# Designing a minibinder for an Alphaproteobacteria toxin

The target is a toxin from an Alphaproteobacteria bacterium, or possibly one domain of it: MTKFNVIVSPRAKRDLKDIYAYTLQSWGEKKADSYLSNIKTSFLQLLDNPKIGRERLDVQSNLRSLHVEKHVIFYKINDSVIYVLGVLHCRMDVMNYFPSSRE

The starting minibinder is: DKPGWIRLNSDEFIRALMKMFRLIRLIFRLKRLKKELADEKVSKKDKKKLKKKIKKTRKEIVKVKEELEEILSNQ

Predicted complex (target, then binder):
């Protein structure tokens, strides 16, 4: 399998921490672990086939999204590197969370 | 790369992700154990058991944190 380097933004790191903290506090360990297992599986699928995510030209050029549970992984692919930019709740306004450099 | 951005290969990324999740779980467990220890209804015998669990949990937190930092420092 082709392996990619992954670059994780400070935002994406914070998002993942917040998701687990929230799910653990709200639903307990069992449901939180199940939720995170699905997130892990989605990242494994993404790393195996980076083009699996939907192109999001409506938000930013070269941006892709992959839905998992009630969250959406936002990432870009460039020169065999995957940039994990955020993991946002599906109800969040995505335009508020990415740089305003839409062009 | 940019400040605050973390560069990992695919295997390192998955390992770091899982250790971060484990660390968060341990921190919440520690908070719960401390809350249980502060409960005035807890016997002196049970307080000793809780203190032992707290010490074990703190030790595991340090171990997992060191492992995560090791992964993050490789790139």
């Amino acid at each position: 399998m082709t392996k990619f380097n992954v670059i994780v933004s400070p935002r994406a790191k914070r998002d993942l921490k917040d998701i687990y903290a929230y799910t653990l506090q709200s639903w307990g360990e069992k449901k939180a672990d199940s939720y995170l297992s699905n997130i892990k599986t989605s990242f494994l699928q993404l790393l195996d086939n980076p083009k699996i995510g939907r192109e999001r030209l409506d938000v930013q050029s070269n941006l892709r999204s992959l839905h998992v549970e009630k969250h959406v992984i936002f990432y870009k692919i460039n020169d065999s590197v995957i940039y994990v930019l955020g993991v946002l709740h599906c109800r969040m306004d995505v335009m508020n969370y990415f740089p305003s450099s839409r062009e | 790369d940019k400040p605050g951005w973390i560069r990992l290969n695919s295997d390192e990324f998955i390992r770091a992700l899982m250790k971060m999740f484990r660390l968060i779980r341990l921190i919440f467990r520690l908070k719960r154990l401390k809350k249980e220890l502060a409960d005035e209804k807890v016997s002196k015998k049970d307080k000793k058991k809780l203190k032992k669990k707290i010490k074990k949990t703190r030790k595991e937190i340090v171990k997992v944190k060191e492992e995560l930092e090791e992964i993050l420092s490789n790139q």

Every structure and every rise, fall or lack of change in binding described here is computed, not measured.

## F28→I

What happens when isoleucine replaces the binder's F28, which lies against target A21, L24 and Q25?

Predicted affinity is about the same. I28 keeps only L24, so the ring's wider reach seems dispensable. The starting design stays.

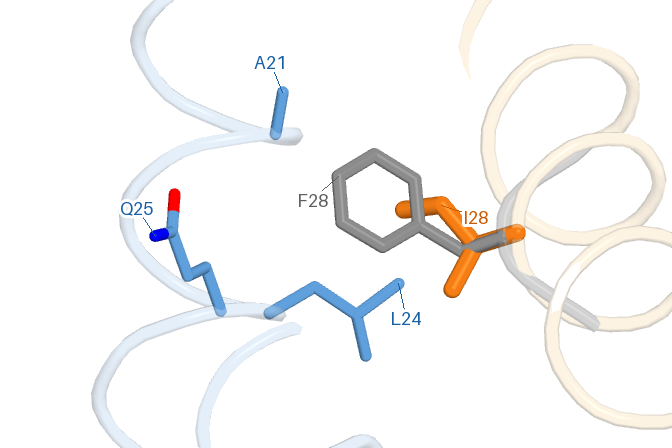
F28→I beside target A21, L24 and Q25, with the old side chain gray, the new one orange and target residues blue. These views use one predicted model apiece and draw its polar contacts as dashes; the text counts only contacts that most of the models share.

## R25→L and F28→Y

Binder R25 hydrogen-bonds to target Y20, touches E29 and forms a salt bridge with D33. What if it becomes leucine while F28, against target A21, L24 and Q25, becomes tyrosine?

The pair is predicted to boost binding, and this becomes the best design so far. L25 meets target Y20, L24 and E29, and Y28 meets L24 and E29. Burying nonpolar surface may be worth more here than arginine's polar bonds, though this round cannot separate the replacements.

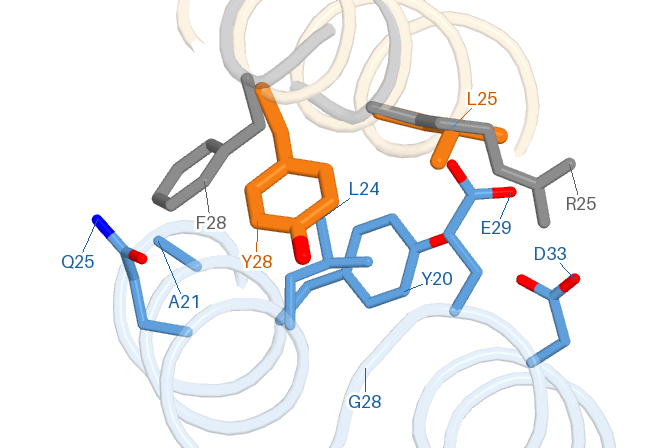
R25→L and F28→Y near target Y20, L24, E29 and D33.

## I14→A

Can alanine stand in for binder I14, which rests on target L44 and L47?

Predicted affinity is far lower. A14 only grazes L44, probably leaving a hydrophobic patch uncovered. I14 is kept.

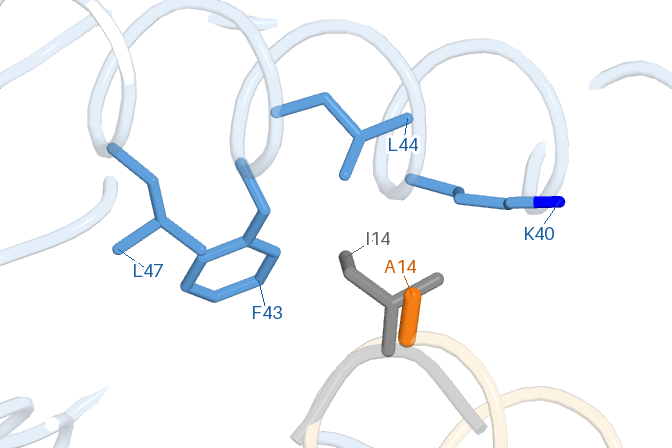
I14→A facing target L44 and L47.

## L8→F

Binder L8 sits in a strand and pairs with target V6 through a backbone hydrogen bond. What does phenylalanine do here?

Predicted binding hardly moves, so L8 stays. F8 keeps the bond, which needs no particular side chain, and adds a contact with target V8 to no evident benefit.

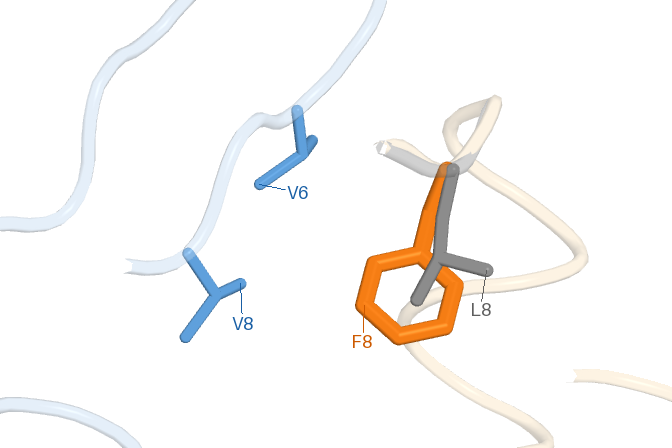
L8→F alongside target V6 and V8.

## Y28→F

What follows if binder Y28, touching target L24 and E29, returns to phenylalanine?

Predicted affinity is essentially unchanged, and Y28 stays. F28 touches only L24. Since the hydroxyl matters little, the earlier gain probably comes mainly from R25→L.

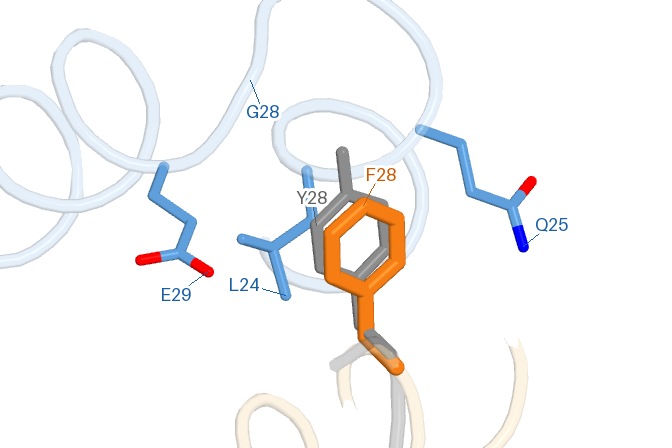
Y28→F near target L24 and E29.

## K2→R and F21→N

Binder K2 has no lasting target contact, while F21 nestles against target L16, Y20 and L36. How do arginine and asparagine fare in their places?

The design is predicted to bind more weakly and is dropped. R2 also stays clear of the target, and N21 loses L16. A small polar group likely suits this hydrophobic surface poorly, although its effect is not isolated.

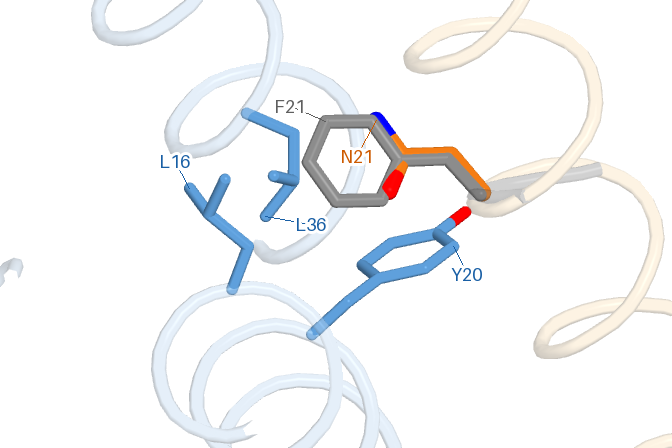
F21→N among target L16, Y20 and L36.

## R7→K and L17→V

What if binder R7, against target I7, becomes lysine, and L17, against target F43, becomes valine?

Together they are predicted to diminish binding sharply, and neither is kept. K7 touches target N5 and I7, and V17 still reaches F43, so the contacts do not explain the drop. Valine's weaker preference for helices may contribute.

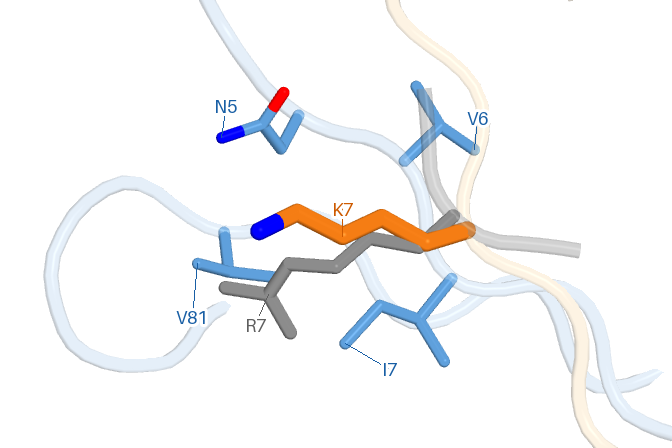
R7→K beside target N5 and I7.

## F13→Y

Binder F13 fits among target V6, V8 and F43. What does adding a hydroxyl do?

Predicted affinity is much lower, so F13 remains. Y13 hydrogen-bonds to target K13 and the backbone of V8 but leaves V6 and F43. The binder shifts, and its W5 loses target I7, S9 and P10. The nonpolar pocket apparently cannot house the hydroxyl.

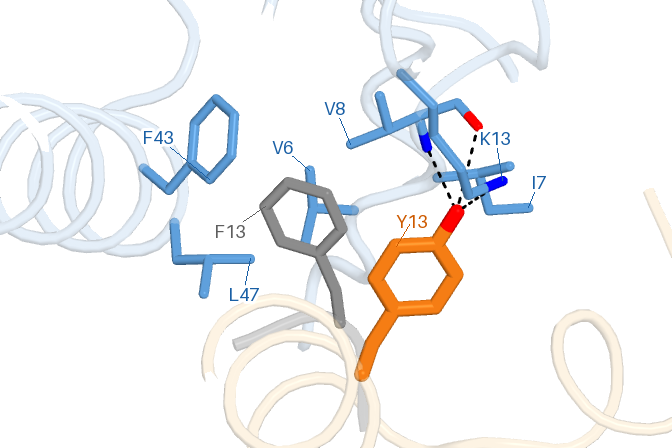
F13→Y with target V6, V8, K13 and F43.

## G4→S and F21→E

Binder G4 only brushes target V8 and P10, while F21 covers target L16, Y20 and L36. What comes of serine and glutamate, respectively?

This design is predicted to bind far more weakly and is discarded. S4 remains peripheral. E21 gains a salt bridge with target K40 but loses L16 and approaches the like-charged D33. Charge on this hydrophobic patch is the likelier culprit.

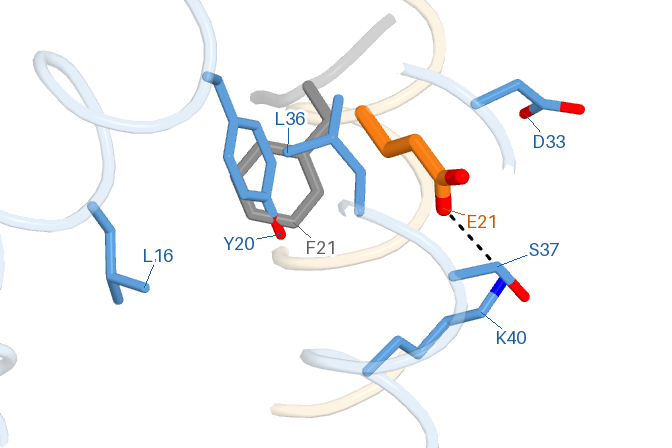
F21→E near target L16, Y20, D33, L36 and K40.

## S10→D and Y28→E

Binder S10 hydrogen-bonds to the backbone of target F4 and touches L47, while Y28 lies by target L24 and E29. What if they become aspartate and glutamate?

Predicted affinity is much lower, and both are rejected. The binder shifts: D10 loses the bonds to F4, and E28 touches target T23 instead. Lost backbone bonding or repulsion from target E29 could each be responsible.

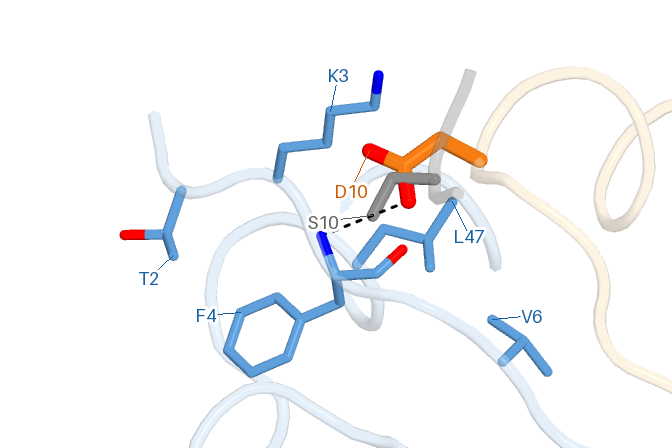
S10→D beside target F4 and L47.

## I14→E

How does glutamate do in place of binder I14, on target L44 and L47?

It is predicted to diminish binding, though less than alanine, and I14 stays. E14 loses L47 but keeps L44 and forms a salt bridge with target K40, which may partly compensate.

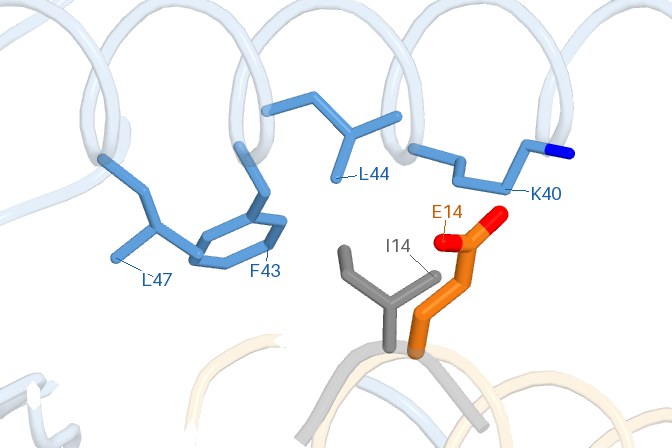
I14→E with target K40, L44 and L47.

## L8→V and I14→E

What if that same replacement of I14, on target L44 and L47, comes with valine for binder L8, backbone-paired with target V6?

Predicted affinity is level with the best design so far, which stands. V8 keeps the backbone bond, and E14 again pairs with target K40. Binder F13 now reaches target L47, perhaps covering for the missing isoleucine, but the contacts do not clearly explain the recovery.

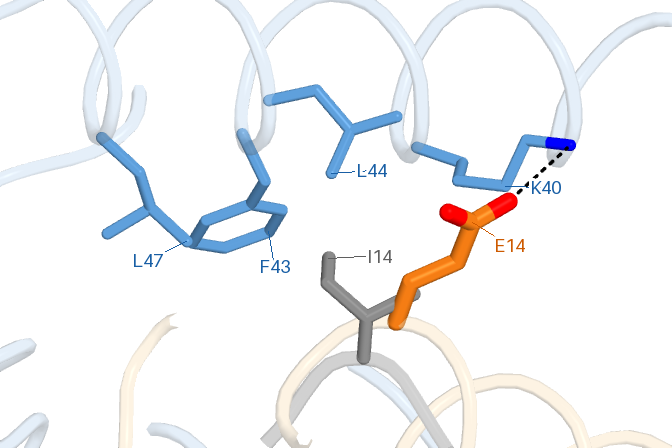
I14→E near target K40, F43, L44 and L47.

## I6→L

Binder I6 makes a backbone hydrogen bond with target V8 and touches K13. Does leucine change things?

Predicted binding is much the same, and I6 stays. L6 keeps the bond and leans on V8 instead of K13, again suggesting that the backbone does the main work.

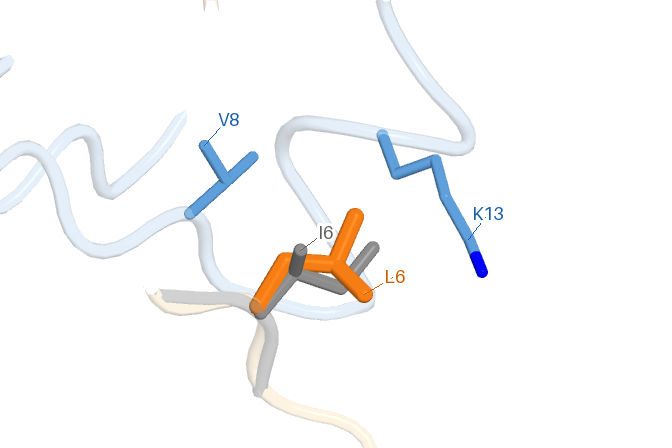
I6→L beside target V8 and K13.

## F21→M and R29→S

What happens if binder F21, against target L16, Y20 and L36, becomes methionine, and R29, salt-bridged to target E29, becomes serine?

Predicted affinity is lower, so neither carries forward. M21 loses L16, and S29 makes no stable contact. Either the missing ring or the missing salt bridge could account for it.

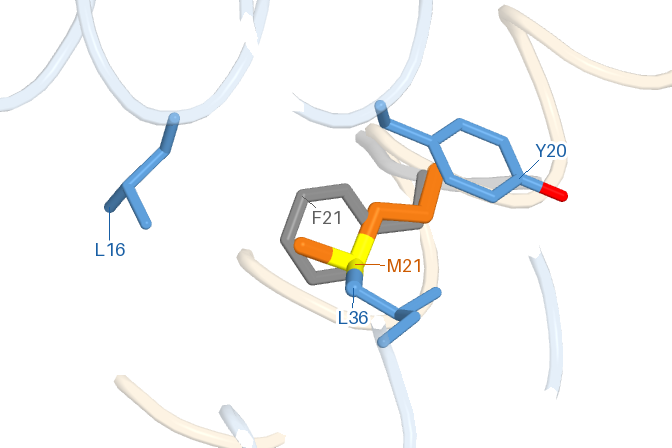
F21→M among target L16, Y20 and L36.

## M20→F

Binder M20 lies along target L16 and K17. What does phenylalanine do there?

The design is predicted to bind more tightly and becomes the best design so far. F20 keeps both neighbors and adds target K13. Its broad ring probably covers the leucine and the lysines' nonpolar stems more fully.

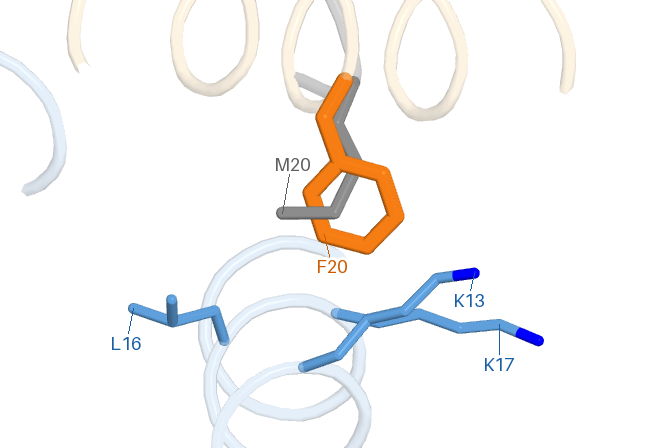
M20→F against target K13, L16 and K17.

## K2→P and I24→V

What if binder K2, with no persistent contact, becomes proline, and I24, on target K17, Y20 and A21, becomes valine?

The pair is predicted to diminish binding and is set aside. P2 stays off the target, and the shorter V24 loses K17. That lost reach is a plausible cause, though proline may also alter the binder's loop.

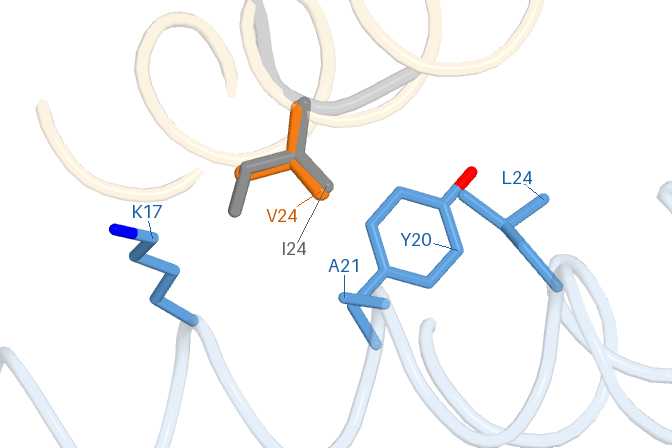
I24→V near target K17, Y20 and A21.

## What does this target want from a binder?

The best design overall carries M20→F, R25→L and F28→Y, and its predicted affinity is far higher than the starting design's: DKPGWIRLNSDEFIRALMKFFRLILLIYRLKRLKKELADEKVSKKDKKKLKKKIKKTRKEIVKVKEELEEILSNQ

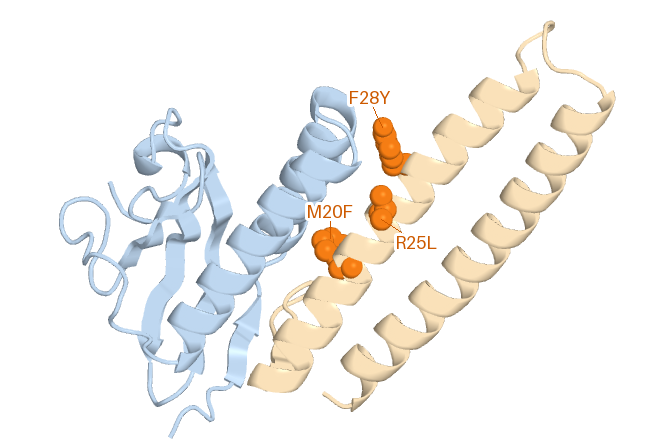
The final complex, with the target pale blue, the binder pale orange and side chains that differ from the start as orange spheres.

The predictions favor a binder strand whose positions 6 and 8 pair with the backbone of target V8 and V6, with some freedom among hydrophobic side chains. In the modelled complex, binder W5 covers target I7, S9, P10 and L85, while S10 bonds to target F4.

Along the binder's helix, they favor a hydrophobic face: phenylalanine at 13 for target V6, V8 and F43, isoleucine at 14 for L44 and L47, an aromatic ring at 20 for K13, L16 and K17, and leucine at 25 for Y20 and L24. Position 28 accepts phenylalanine, tyrosine or isoleucine. Binder L17, F21, I24 and R29 also look worth keeping, though they are only ever replaced alongside other residues.

The predictions argue against a hydroxyl at 13, a tiny side chain at 14 and, less certainly, polar residues at 21 or acidic ones at 10 and 28. On this surface, a new salt bridge or hydrogen bond is not expected to make up reliably for lost hydrophobic contact.